# Editing a nanobody against integrin alpha-X

Target, integrin alpha-X: MKKINFFPRTKSEAMEIANEYIASKDGLAYDMDMSVDEAKANAKIVCKNLTLTVTCDGESPLKLYYKYED

Starting nanobody: QVQLVESGGGLVQAGGSLRLACIASGRTSSINEVAWFRQAPGKEREFVAAIEWSGGNTYYGESVKGRFTISRDNAKNTVYLQMNRLKPEDTAVYFCAAEEYDEYSGNPYSAEVFWGQGTQVTVSS

This is the structural model for those sequences.
Amino acid sequence: MKKINFFPRTKSEAMEIANEYIASKDGLAYDMDMSVDEAKANAKIVCKNLTLTVTCDGESPLKLYYKYED
Amino acid sequence: QVQLVESGGGLVQAGGSLRLACIASGRTSSINEVAWFRQAPGKEREFVAAIEWSGGNTYYGESVKGRFTISRDNAKNTVYLQMNRLKPEDTAVYFCAAEEYDEYSGNPYSAEVFWGQGTQVTVSS
């Protein structure tokens, strides 16, 4: 089972991690107690201040701290 | 849980040096990486330096490369940032952050990032 990297090097790497988290049955859907389809429909990714945040239904279950803009 | 405390900040003249320390306590055996970031008033947070716990790989922000050195002392659970040839532009609050993950959790998304309170560095002309 692959461990998530909360300190990705680049914004692009952070986006890849966030997309996998949103698509996984063990990721956003698990954390929000909803189906994968519901998680995909309600997830938003916000990138600001070297931080990528995944939000869903007013909560922010995942934050990644990237080092470089690219 | 991991707690981080920064120390070593202060006022220094341009061209001078400071060494910051990030002292980790609590459940430190699961630390994967430690990084320094900084933020000046009215500016966005900037990446400064990082060190991977395994293998000791280091990374630097472009504005500090060649002037700052990150290192660690595992016996003291401490990461250091040696800052040389300081410039007024280096003035900021410096934060350390540690990524820790739980090797015994069945959830691959169980890792956390812990932040220190920050230490002020002021470089005068």

The site centred on the target's N-terminal loop, M1 to F7, flanked by Y21 to G27, N49 to T51, and Y65 to Y68. The nanobody's CDR3 lay along that loop, while its framework residues F37, R45, F47 and W115 met the last two patches.

Numbering is sequential along each chain, rather than by an antibody scheme. All structures and outcomes here are model predictions, unverified by experiment. Each candidate was built on the baseline, meaning the best design so far.

## S30G+E100K+Y104D

With S30G+E100K+Y104D, predicted engagement of the target was essentially unchanged. None of these positions, one in CDR1 and two in CDR3, held a steady contact before or after, which may explain why even a charge reversal was tolerated.

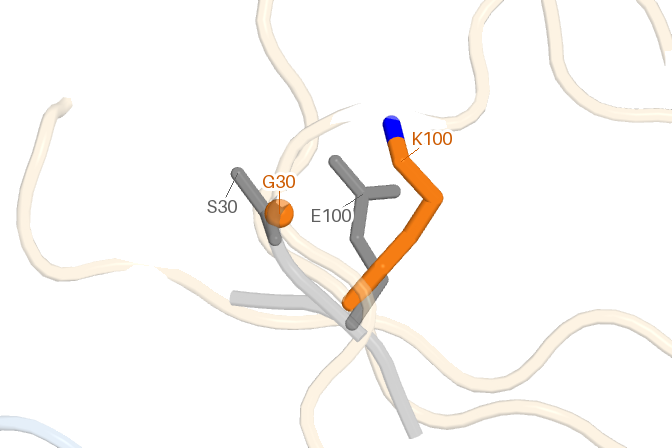
S30G and E100K, with no target residue near enough to draw; close-ups show old side chains gray, new ones orange and target residues blue. Only one of the repeated predictions is pictured each time, with dashes for its possible hydrogen bonds; some don't hold up in repeat predictions, and the text doesn't count them.

## E33F+D102Q

Once E33F+D102Q was in the sequence, predicted affinity stayed about level. In CDR1, F33 gave up the salt bridge to target K67 but packed against target N5, F7 and P8. Q102 in CDR3 gained a hydrogen bond to the target's I4 backbone. Gains and losses may have cancelled.

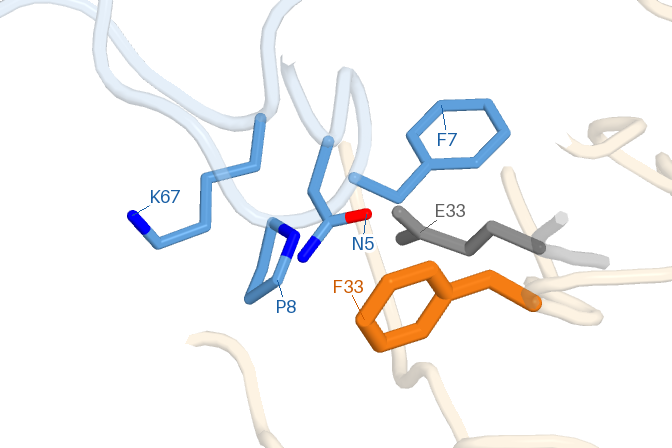
E33F with target N5, F7, P8 and K67.

## E33R+A35L+S105D

E33R+A35L+S105D performed far worse than the baseline in the model, which found no reliable binding arrangement. Arginine could repel target K67, the former partner of E33, and leucine could crowd target F7, but neither was tested alone.

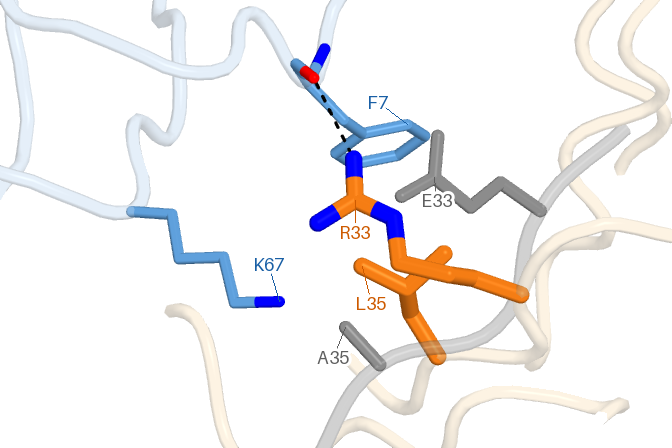
E33R and A35L with target F7 and K67.

## N107S+A111G+E112T

Predicted engagement rose sharply with N107S+A111G+E112T, which became the baseline. N107 had only grazed target D26, Y30 and D31, whereas S107 hydrogen-bonded through backbone to target K3, as did the unedited S105. G111 and T112 just brushed target F6, where A111 had packed. Smaller side chains may have let CDR3 settle around K3, though the credit belongs to the set.

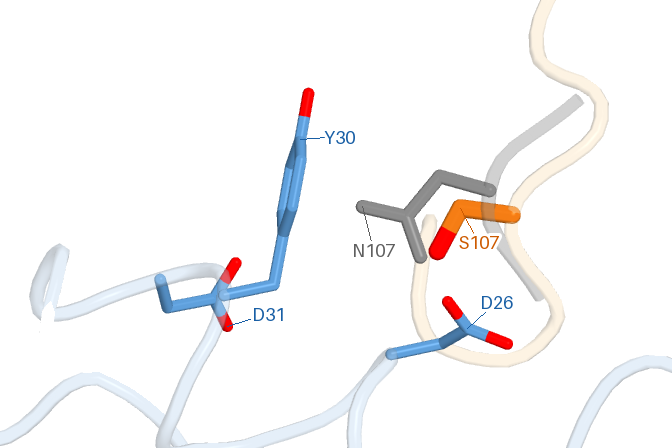
N107S with target D26, Y30 and D31.

## A50G+E99M+S110Y

After A50G+E99M+S110Y, expected affinity was much lower. G50 in CDR2 lost its packing on target K67. M99 still lay against target F6 and F7 but lacked glutamate's hydrogen bond to the F6 backbone, and Y110 traded a hydrogen bond to target K3 for contact with D31. Framework bonds to target N49 also vanished, suggesting a wider disturbance.

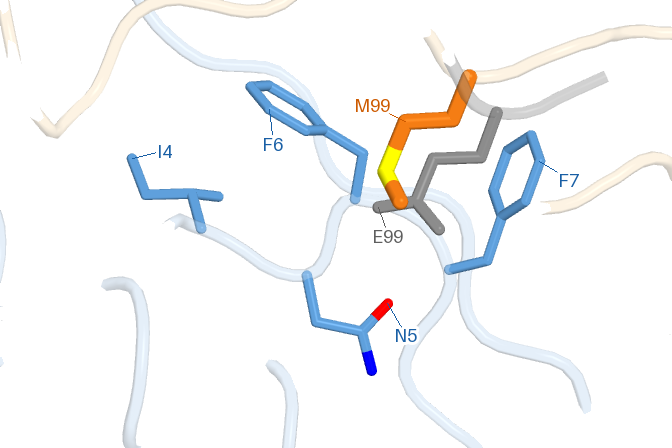
E99M with target I4, N5, F6 and F7.

## A35V+Y109L

A35V+Y109L was predicted to bind less well than the baseline. V35 kept its contact with target F7. Y109 had spanned target I4, Y21, S24, D26 and G27, but leucine reached only I4 and Y21. The binder's D102 and S105 also released target K3, so the tyrosine may help brace the loop.

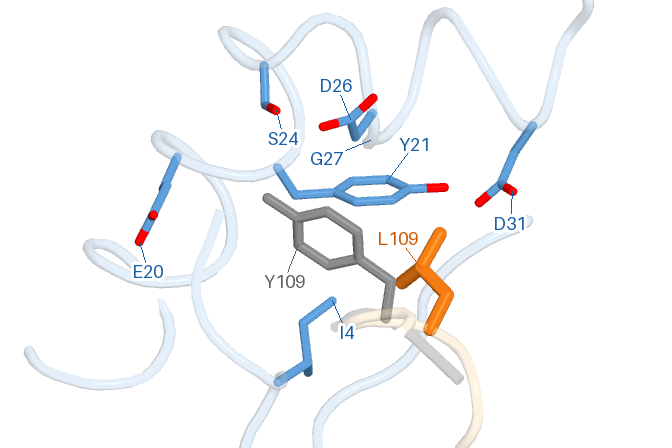
Y109L with target I4, Y21, S24, D26 and G27.

## S30G+A35V+Y104D

With S30G+A35V+Y104D, modelled engagement strengthened, and all three edits were carried forward. G30 and D104 made no steady contacts, while V35 packed on target F7. Binder F37 shifted from F7 to target Y65, and Y101 gained F6 packing and a hydrogen bond to the I4 backbone. A snugger fit from valine is plausible, since the other two edits had appeared in a neutral candidate, albeit on an earlier baseline.

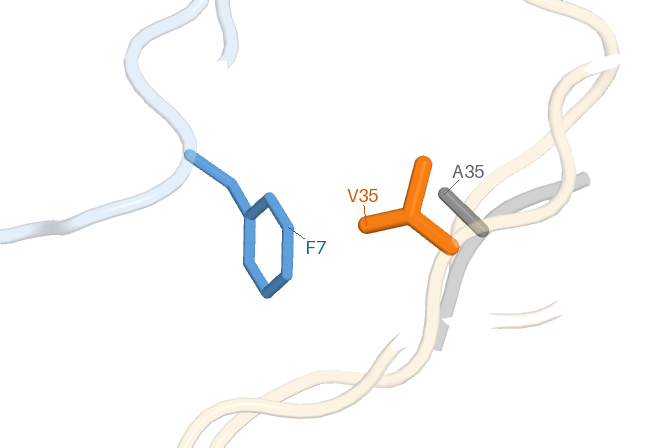
A35V with target F7.

## E99Y+S105A+S110A

Adding E99Y+S105A+S110A left predicted affinity roughly where it was. Y99 kept the packing on target F6 and F7 without the backbone hydrogen bond, and both alanines gave up bonds to target K3. Those bonds were apparently dispensable here, perhaps offset by the aromatic ring.

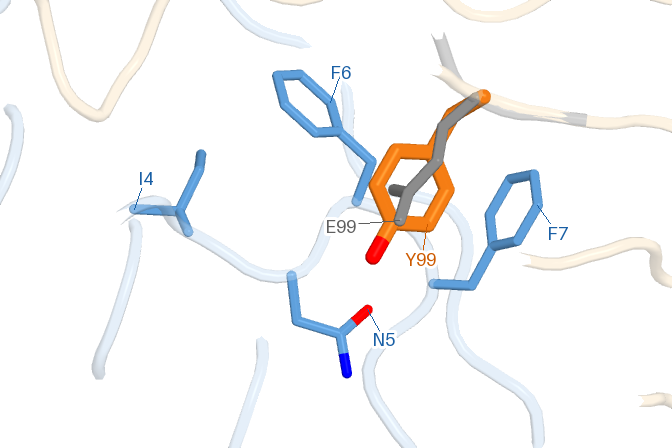
E99Y with target I4, N5, F6 and F7.

## A97Y+E99R

A97Y+E99R fell far below the baseline in prediction, with no trustworthy placement on the target. Both CDR3 positions had packed against target F7. Tyrosine may not fit in an alanine's space, and arginine would put a positive charge beside a hydrophobic patch.

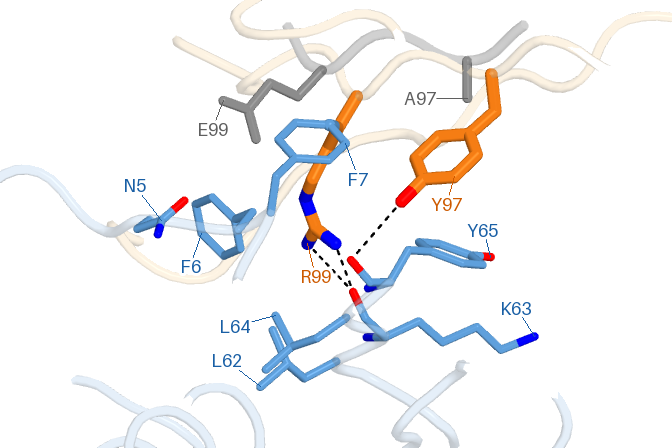
A97Y and E99R with target F6, F7, Y65 and nearby residues.

## S29D+V35A+S110L

Predicted engagement waned with S29D+V35A+S110L. Position 29 stayed clear of the target. A35 still touched target F7, but binder F37 lost target Y65. L110 could not replace serine's hydrogen bond to target K3, and D102 and S105 lost theirs too. A new salt bridge from binder E103 to K3 apparently did not compensate.

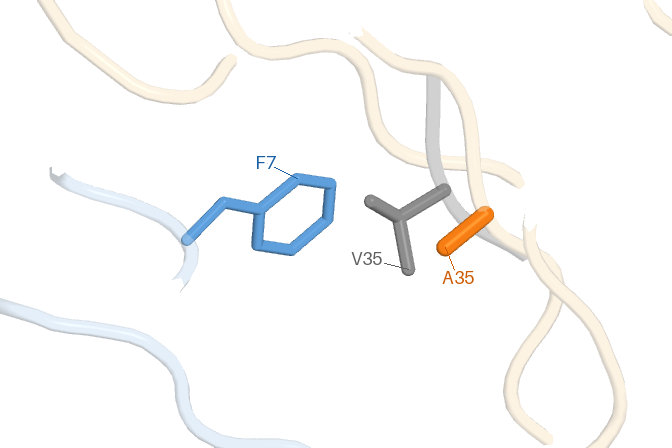
V35A with target F7.

## V35A+Y101R+G111A

With V35A+Y101R+G111A in place, computed affinity dropped steeply. A35 remained on target F7, and A111 regained packing on target F6. R101 kept the K3 contact and I4 backbone bond but lost packing on I4 and F6. These modest changes do not explain so large a drop, though arginine beside target K3 could be repulsive.

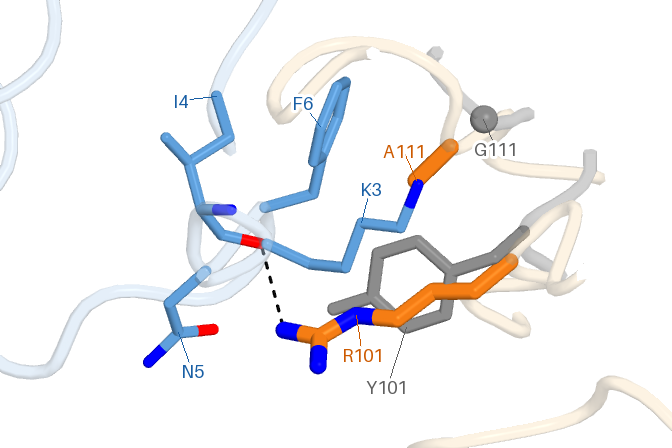
Y101R and G111A with target K3, I4, N5 and F6.

## E100K+Y101H

E100K+Y101H outperformed the baseline in the model and replaced it. K100 made no steady contact. H101 kept the same target contacts that arginine had, packing on K3 and bonding to the I4 backbone. The contacts do not account for the gain, but a compact, mostly neutral ring may sit more easily beside lysine.

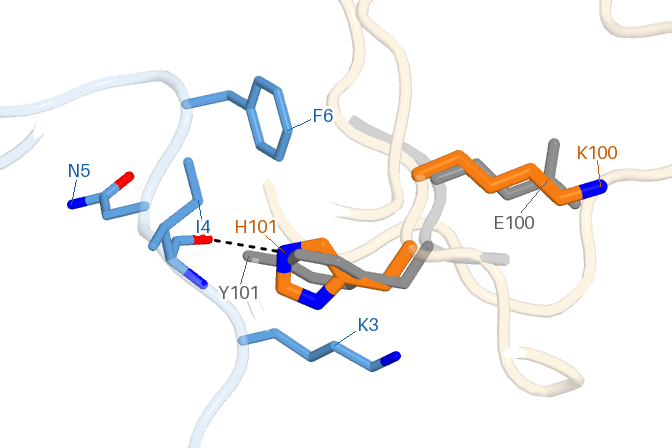
Y101H and E100K with target K3, I4, N5 and F6.

## E99K+S105T+Y109V

Modelled engagement weakened greatly with E99K+S105T+Y109V. K99 hydrogen-bonded to target N5 but left F6, T105 lost the bond to target K3, and V109 retained only target Y21. Binder H101 lost its contacts too. As with leucine, a smaller residue at 109 seemed unable to cover the tyrosine's patch.

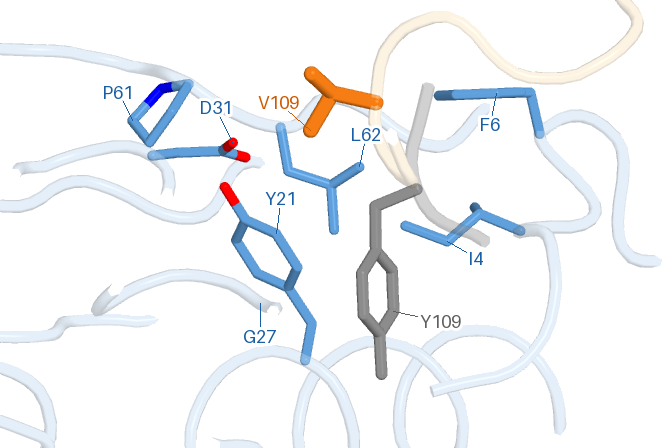
Y109V with target I4, Y21, G27 and nearby residues.

## A50Y+G111R

Once A50Y+G111R was introduced, predicted affinity was far lower, and the model could not place the binder with confidence. Both edits put large side chains where tiny ones had skimmed the target, A50 at K67 and G111 at F6, so crowding is a reasonable guess.

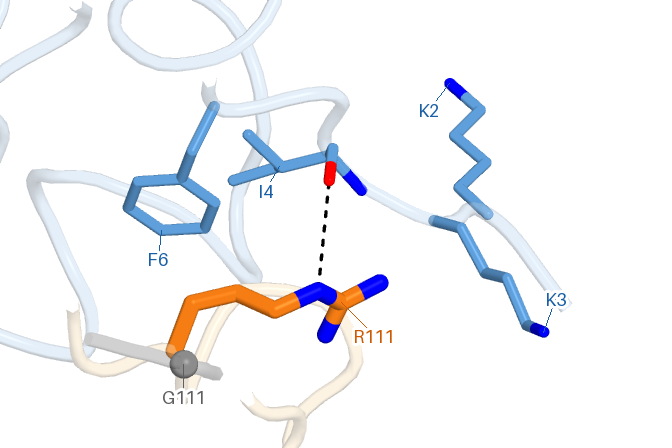
G111R with target K2, K3, I4 and F6.

## P108R+S110N+T112Y

P108R+S110N+T112Y was predicted to be on par with the baseline, which was kept. R108 preserved proline's packing on target M1 and its backbone pairing with I4, adding a hydrogen bond to the K2 backbone and a salt bridge to E20. N110 lost the bond to target K3, and Y112 made no steady contact. The extra polar contacts brought no evident net gain.

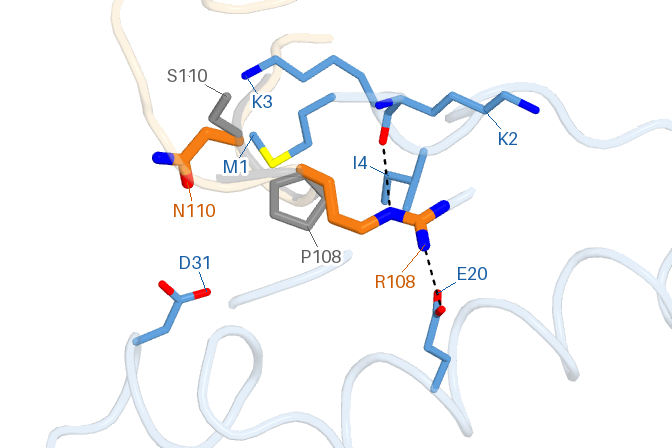
P108R and S110N with target M1, K2, K3, I4, E20 and D31.

## A98H+G106Y+S107Q

Predicted engagement fell sharply with A98H+G106Y+S107Q. H98 only grazed target F7, as alanine had, and Y106 held no steady contact. Q107 exchanged the backbone bond to target K3 for packing on Y30. The added bulk may have distorted CDR3.

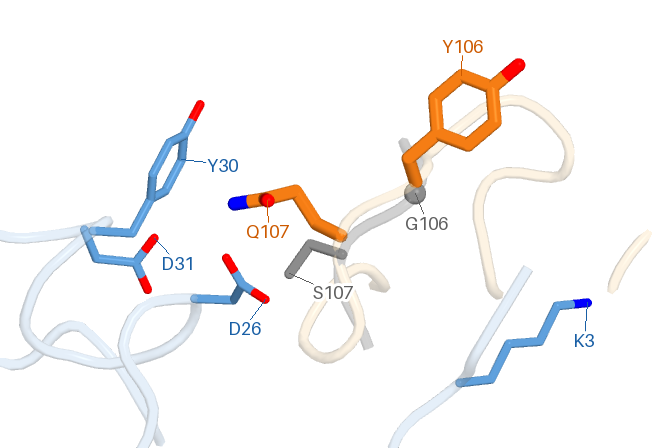
S107Q and G106Y with target K3, D26, Y30 and D31.

## A98L+D102N+G111D

After A98L+D102N+G111D, expected affinity was much lower. L98 added nothing at target F7, and N102 lost its backbone bond to target K3. D111 packed on K3 and F6 and formed a salt bridge with K3, yet binder H101 lost its contacts. A side chain at 111 may have displaced its neighbours despite the attractive charge pair.

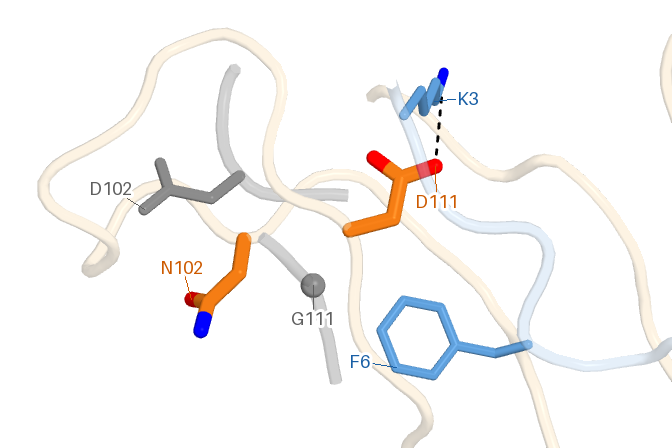
G111D and D102N with target K3 and F6.

## What this target wants

The best design carried S30G+A35V+E100K+Y101H+Y104D+N107S+A111G+E112T and was predicted to bind far better than the start, with a confidently modelled interface.

Final nanobody: QVQLVESGGGLVQAGGSLRLACIASGRTSGINEVVWFRQAPGKEREFVAAIEWSGGNTYYGESVKGRFTISRDNAKNTVYLQMNRLKPEDTAVYFCAAEKHDEDSGSPYSGTVFWGQGTQVTVSS

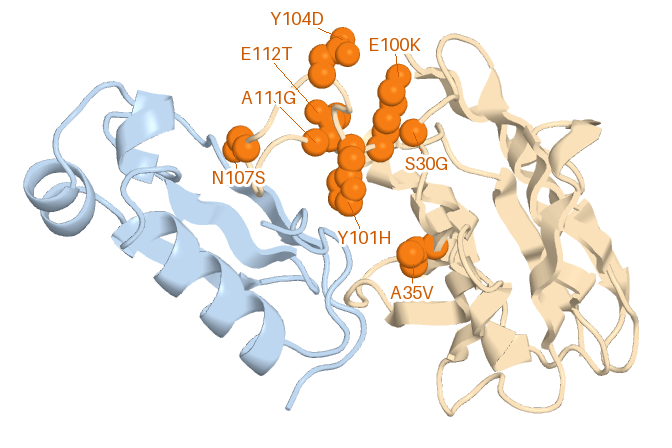
The final complex, with the target pale blue, the binder pale orange and changed side chains as orange spheres.

The predictions favor a close fit around the target's N-terminal loop, though every edit was tested in combination. Around target F7, they favor valine at binder position 35, alanine at 97, and glutamate or tyrosine at 99. Around target K3 and I4, they favor histidine at 101, serine at 107 and glycine at 111, with backbone pairing from either proline or arginine at 108. Position 109 appears to need tyrosine's reach, from target I4 across to G27.

Binder F37, R45, F47, Y60, V113 and W115 supplied much of the remaining interface but were never varied. The charged K100 and D104 were accommodated without steady target contacts.

The predictions argue against bulk at 50, 97, 98, 106 and 107, any side chain at 111, positive charge at 33, 99 or 101, and a smaller aliphatic residue at 109. An added salt bridge was no guarantee of better predicted binding.